The starting design was a nanobody that sat against an HTH family transcriptional regulator, touching it through the CDR2 and CDR3 loops. Every structure and outcome here was computed, with no experiment behind it.

The target sequence was: MSAKKSFRPKILQTIRQANDNGDAAAAFYEDRRKWAEYLVAMPGLSDRAFRVGYWLSRRMNGDDKCCWYSVPGIAERMGKSERSIRYGIAELRERNVLIVIEEKGKQNCYFLHAPFM

The nanobody, numbered sequentially rather than by an antibody scheme, began as: DVQLVESGGGLVQAGGSLRVSCAASGRTDSIILVGWFRQAPGKEREFVAAILWHYRITYYADSVKGRFTISRDSAKNTVYLQMNSLKPEDTAVYYCAAIPRFNTPNIEDEDKYNYWGQGTQVTVSS

Co-folded model of the target and the binder:
């Protein structure tokens, strides 16, 4: 048995304590589904931005409501250049459908956003 | 734009509790994150706690973790900082600050916060 250092961003340390309602988790999964449909229907959204956004959304769950990855980590896992990932993320932020939180020395934390959320 | 107004500061004995409030008004739909900073006499301003505006997700400086609780009243555009087990070293002016949607949030970096309140004095006596 051994203790491992947590890799979760500091901002998430209290999420599970504050959100212990199963209805909140179910609501998140429904919002995630609606979020994807919102992006599908969005005029002018690039295929690149959609792919990056969808990839991130599928790594989020009802307990955390976010995911955390470095840009190099996303690029490696998606088989894309870091530049392509940055452009996709920037487009999603421009359209107000992705919130990116930075912490010094930590991976970025990504949250979904849409008018109905 | 966004206006922030702090209230609830005062004098309290060591070991006591105090709650400060931050009322937000204006274009509050543009806010991503609200944070509390504090500045003691002769010291640089330091991060205390933060909360994501649209989520119940909180973050604390190590020096206050376990003693302070940040929260948001969803019916009011108000963020609270409940300060328990207060120590003389908690004496400071406490500032409320917000990061808008158009900025790149970095929780502890005060330069990322575009909107600031006037501050409220908290004094902890021994």
């Amino acid at each position: 048995m051994s203790a491992k250092k947590s890799f979760r961003p500091k901002i998430l340390q209290t999420i599970r304590q504050a959100n212990d309602n199963g209805d909140a988790a179910a609501a998140f999964y429904e919002d995630r589904r609606k979020w994807a449909e919102y992006l599908v229907a969005m005029p002018g959204l690039s295929d690149r931005a959609f792919r990056v956004g969808y990839w991130l959304s599928r790594r989020m769950n009802g307990d955390d409501k976010c995911c955390w990855y470095s840009v190099p980590g996303i690029a490696e896992r998606m088989g894309k250049s870091e530049r392509s990932i940055r452009y996709g993320i920037a487009e999603l932020r421009e359209r107000n459908v992705l919130i990116v939180i930075e912490e010094k020395g930590k991976q970025n934390c990504y949250f979904l956003h849409a008018p109905f959320m | 734009d966004v206006q922030l107004v702090e209230s609830g500061g005062g004098l309290v004995q060591a070991g006591g509790s105090l709650r400060v409030s931050c009322a937000a008004s204006g274009r509050t739909d543009s806010i991503i994150l609200v944070g509390w900073f504090r500045q003691a006499p002769g010291k640089e301003r330091e991060f205390v706690a933060a909360i994501l505006w649209h989520y119940r997700i909180t973050y604390y400086a190590d020096s206050v973790k376990g003693r302070f609780t940040i929260s948001r009243d969803s019916a009011k555009n108000t963020v609270y900082l409940q300060m328990n087990s207060l120590k003389p070293e908690d004496t400071a002016v406490y500032y409320c600050a917000a990061i808008p949607r158009f900025n790149t949030p970095n929780i502890e970096d005060e330069d990322k916060y575009n909107y600031w309140g006037q501050g409220t004095q908290v004094t902890v006596s021994s």

In CDR2, Leu52, Tyr55 and Ile57 gathered around target Phe111, and Ile57 also reached the target helix carrying Ile11 and Ile15. CDR3 lay along the target strand containing Ile101 and Glu102.

The first trial evaluated Ile57→Leu/Thr58→Arg/Tyr59→Arg/Pro105→Ile, and the prediction was unfavorable. Originally, Ile57 and Tyr59 covered target Ile11, while Thr58 hydrogen-bonded to target Thr14. The variant could not be placed reliably, perhaps because arginines suited that largely hydrophobic patch poorly.

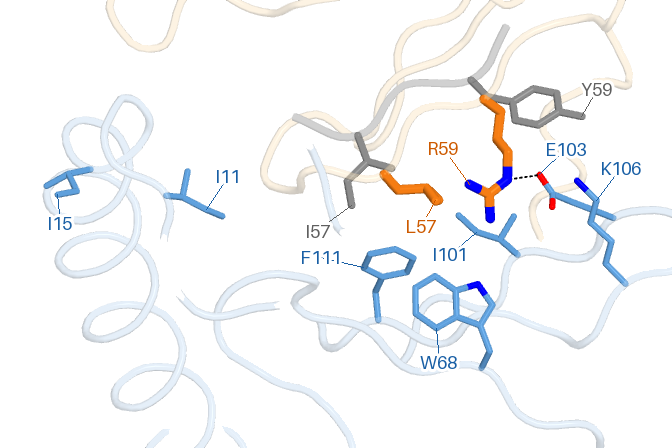
Ile57→Leu and Tyr59→Arg are shown near target Ile11, Ile15 and Phe111, with old side chains gray, new ones orange and target residues blue. The close-ups each come from a single predicted structure, whose polar contacts are dashed; the description keeps to bonds found in a majority of the models.

Against the starting design, Thr104→Ile/Pro105→Ile/Asn106→Arg greatly raised predicted affinity. Ile104 traded a hydrogen bond to target Arg93 for packing against it and target Val100, and Arg106 formed a salt bridge with target Glu102. Ile105, which has the backbone NH that proline lacks, added a backbone hydrogen bond to target Val100. Together they probably fastened CDR3 along the strand, and all were kept.

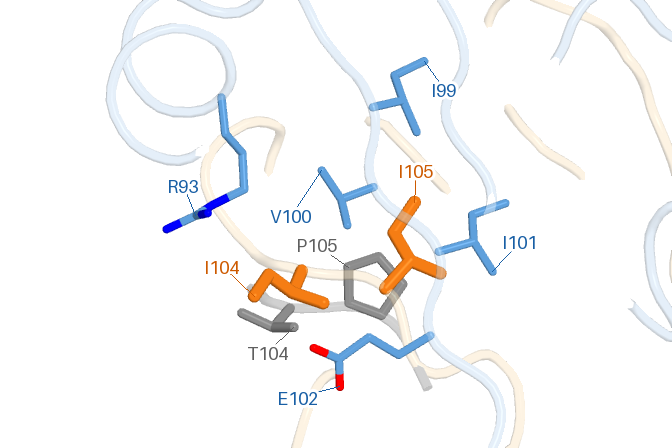
Pro105→Ile and Thr104→Ile appear beside target Arg93, Val100, Ile101 and Glu102.

According to the prediction, Ile32→Leu/Arg106→Asp bound far worse than the best design so far. Ile32, in CDR1, had touched target Ile99, and Arg106 had paired with target Glu102. No dependable pose emerged, though aspartate would plausibly repel that glutamate.

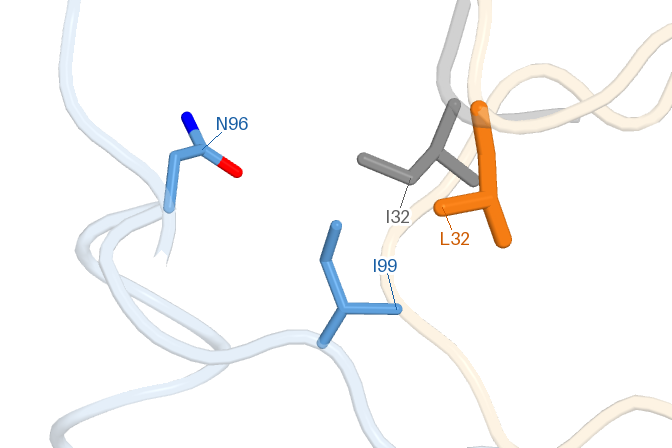
Ile32→Leu is drawn with target Asn96 and Ile99.

For Tyr55→Leu/Ile104→Thr/Ile107→Arg, the computed verdict was strongly unfavorable. The variant's placement was uncertain, but leucine could not supply Tyr55's hydrogen bond to the backbone of target Leu112. Polar side chains also replaced isoleucines that had rested on target Val100 and Ile101.

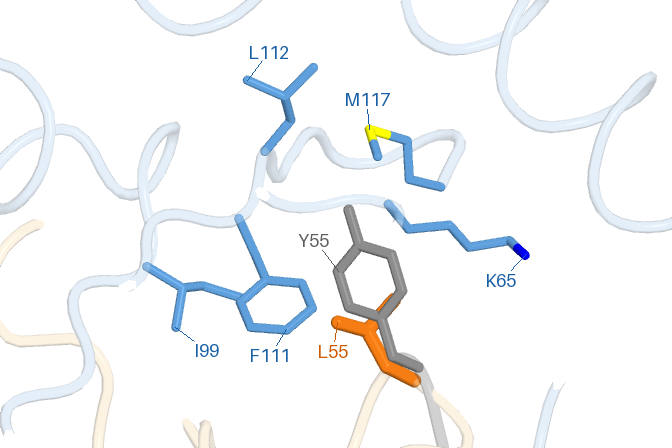
Tyr55→Leu is laid onto the earlier pose, near target Lys65, Phe111 and Leu112.

Relative to the best design so far, Leu52→Val/Tyr55→Val sharply lowered predicted affinity. Both original residues had pressed against target Phe111. No convincing complex formed, possibly because the short valines could not reach that ring.

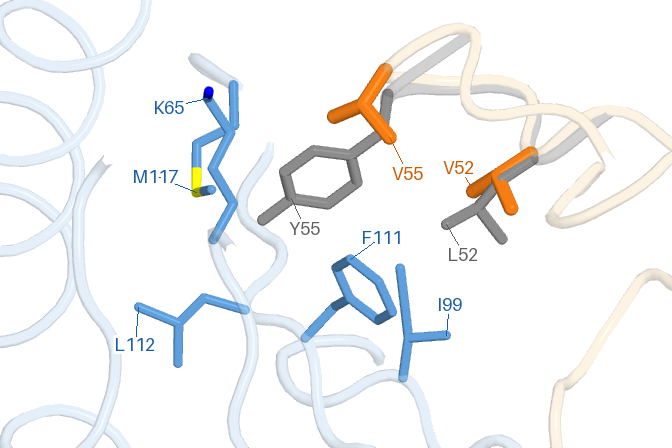
Tyr55→Val and Leu52→Val are overlaid on the earlier pose beside target Lys65 and Phe111.

The Thr58→Asn/Ile104→Lys/Ile105→Leu/Ile107→Phe variant was predicted to bind far worse. The isoleucines had lined the target strand, and lysine may have brought positive charge too near target Arg93. Without a trustworthy pose, that remained a guess.

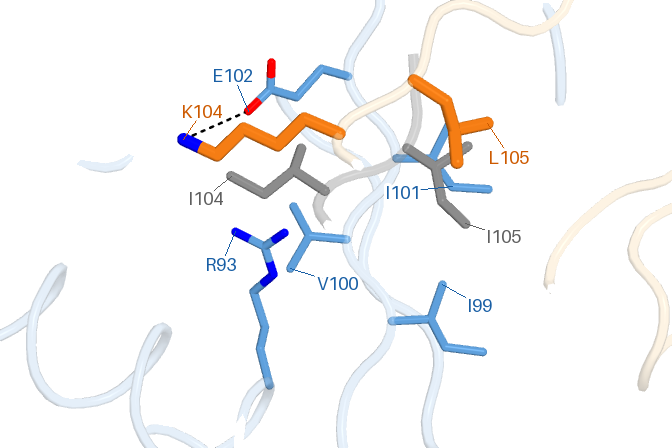
Ile105→Leu and Ile104→Lys are shown with target Arg93, Val100 and Ile101.

The next trial assessed Tyr55→Trp/Ile57→Leu/Arg101→Glu/Ile105→Val, and the prediction was unfavorable. Trp55 kept the bond to target Leu112 and reached target Phe28 and Met117, Glu101 hydrogen-bonded to target Asn96, and Val105 preserved the strand pairing. However, Leu57 lost target Ile11, and binder Glu108 lost its salt bridge to target Lys10. Those losses may have outweighed the gains.

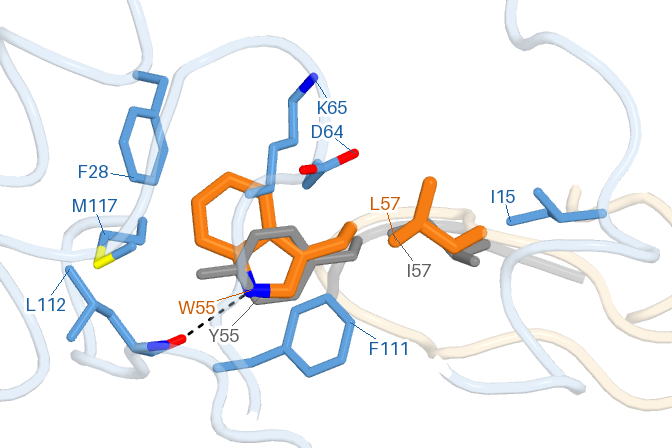
Tyr55→Trp and Ile57→Leu appear among target Ile15, Phe28, Phe111 and Met117.

From the same baseline, His54→Gln/Ile57→Ala/Ile105→Phe lowered modelled affinity. Gln54 hydrogen-bonded to target His113, but the small Ala57 no longer reached target Phe111. Phe105 lost the backbone bond to target Val100, suggesting that an available backbone NH was not enough without a fitting side chain.

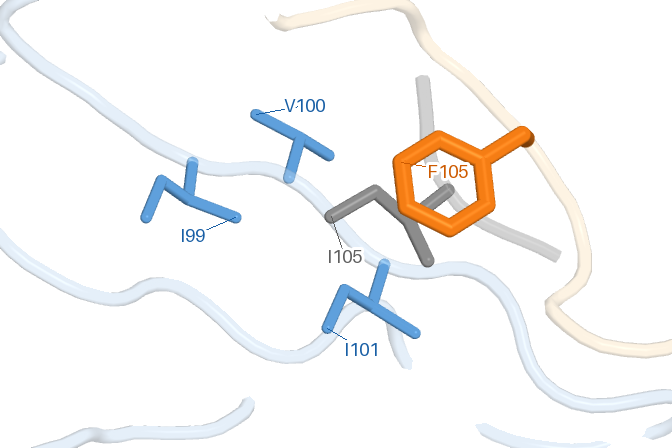
Ile105→Phe is drawn beside target Ile99, Val100 and Ile101.

By the prediction, Arg56→Gly/Asn103→Arg bound better than the best design so far. Position 56 had no lasting target contact before or after, and position 103 only grazed the target. The contacts did not explain the gain, but both changes were carried forward.

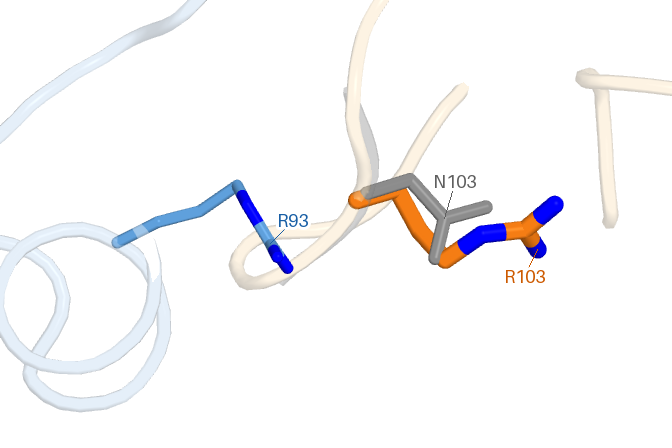
Asn103→Arg is shown near target Arg93.

When His54→Tyr/Arg101→Lys/Ile104→Thr was evaluated, the computed result was unfavorable. Tyr54 gained a hydrogen bond to target Asp31, and Lys101 stayed against target Asn96. Thr104 hydrogen-bonded to target Arg93 where isoleucine had packed against it, possibly a poor exchange, since polar groups must shed water to pair.

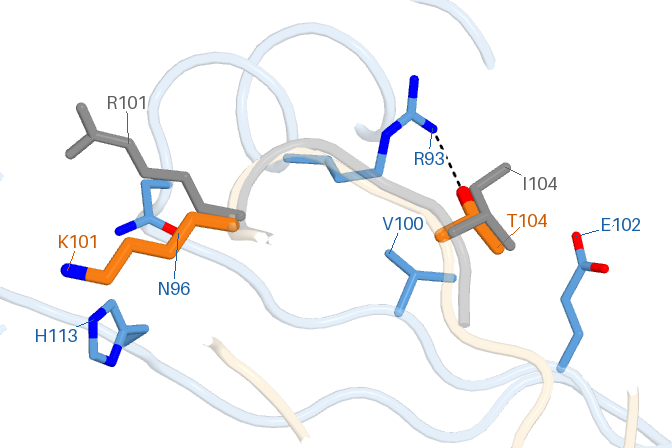
Ile104→Thr and Arg101→Lys appear with target Arg93, Asn96 and Glu102.

Compared with the best design so far, Ile57→Arg/Tyr59→Gln greatly reduced predicted affinity. Arg57 found the backbone of target Asp64 but left target Ile11 and Ile15, and Gln59 also lost that Ile11 contact. The nanobody shifted, and its Thr58 let go of target Thr14. The helix apparently needed a hydrophobic partner.

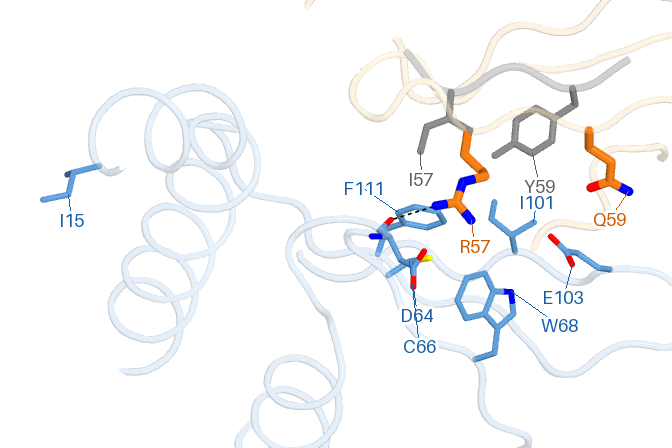
Ile57→Arg and Tyr59→Gln are drawn with target Ile15, Asp64 and Phe111.

The His54→Tyr/Pro100→Val/Ile107→Val/Lys112→Tyr variant was predicted to bind better, and became the best design so far. Position 54 exchanged contact with target His113 for a hydrogen bond to target Asp31 and packing against target Met117. The pose shifted, and Tyr55 now reached target Phe28 and Met117. Val107 retained target Ile101, while binder Val100 and Tyr112 made no persistent contact. Broader aromatic packing may have helped, although Tyr54 had also appeared in a losing variant and could not take sole credit.

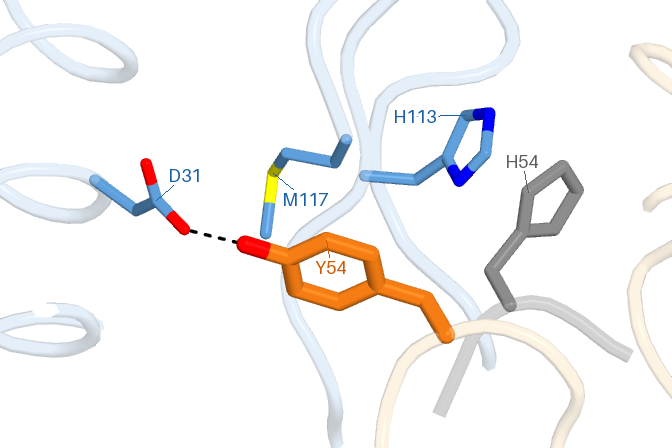
His54→Tyr is shown beside target Asp31, His113 and Met117.

For Tyr55→Arg/Gly56→Ala, the prediction was strongly unfavorable. Tyr55 had nestled among target Phe28, Lys65, Phe111 and Met117, while Gly56 had no steady partner. The variant found no reliable pose, and arginine probably suited neither those hydrophobic side chains nor the lysine's charge.

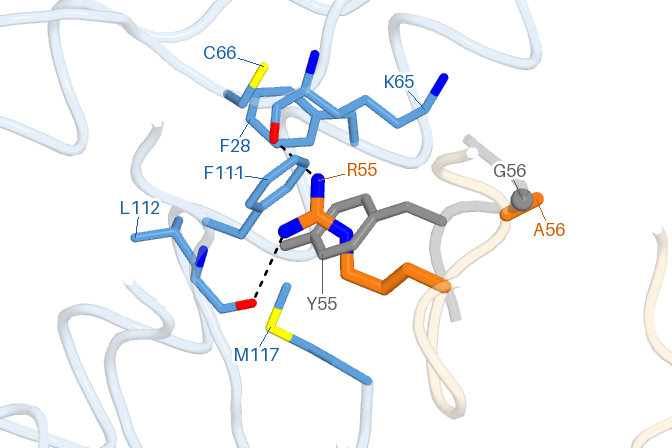
Tyr55→Arg and Gly56→Ala appear near target Phe28, Lys65, Phe111 and Met117.

Against the best design so far, Tyr55→His/Gly56→Phe/Arg106→Glu/Val107→Leu steeply lowered expected affinity. The binding arrangement was unresolved. Histidine offered a smaller, more polar ring than tyrosine, and glutamate put a negative charge where Arg106 had paired with target Glu102, so either could have contributed.

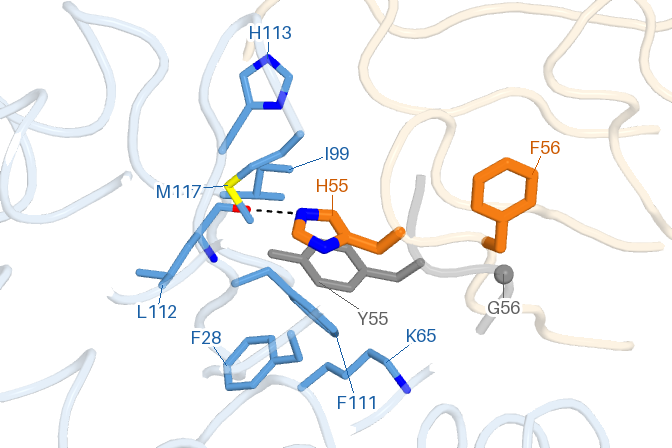
Tyr55→His and Gly56→Phe are drawn with target Phe28, Lys65 and Phe111.

According to the prediction, Asn114→Asp bound better than the best design so far, and it was kept. This change stood alone, so the gain belonged to it. Yet neither side chain touched the target consistently, and the contacts offered no explanation.

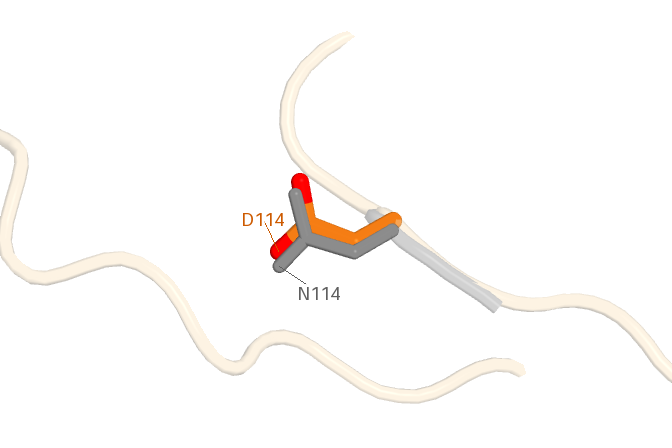
Asn114→Asp is shown with no target residue close enough to draw.

That variant was the best overall, with a confidently modelled interface and predicted binding far better than at the start. It carried His54→Tyr/Arg56→Gly/Pro100→Val/Asn103→Arg/Thr104→Ile/Pro105→Ile/Asn106→Arg/Ile107→Val/Lys112→Tyr/Asn114→Asp.

Its sequence was: DVQLVESGGGLVQAGGSLRVSCAASGRTDSIILVGWFRQAPGKEREFVAAILWYYGITYYADSVKGRFTISRDSAKNTVYLQMNSLKPEDTAVYYCAAIVRFRIIRVEDEDYYDYWGQGTQVTVSS

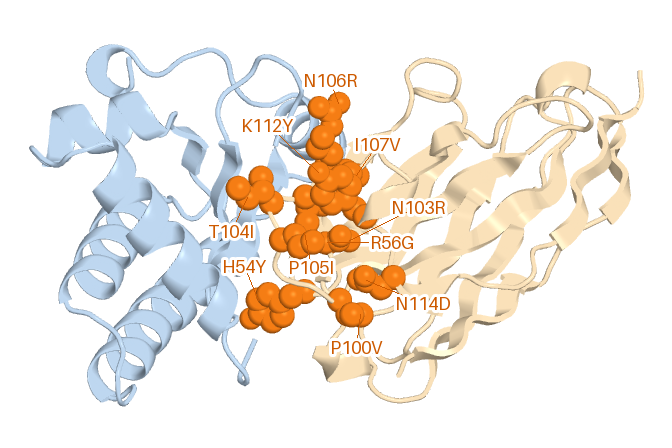
The whole final complex is shown with the target pale blue, the binder pale orange and side chains differing from the start as orange spheres.

What the predictions favored was a largely hydrophobic grip from both loops, although grouped changes left individual preferences tentative. In CDR2, that meant Leu52 and Tyr55 against target Phe111, with Tyr55 also bonding to the target backbone, Tyr54 reaching target Asp31, and Ile57 and Tyr59 covering target Ile11. In CDR3, it meant aromatic Phe102 near target Ile99, and the branched Ile104, Ile105 and Val107 along the target strand, with Ile105 pairing backbone to backbone and Arg106 beside target Glu102. The predictions went against variants that replaced Tyr55 or Ile57, put polar side chains at binder positions 59 or 104, or placed an acid at binder position 106.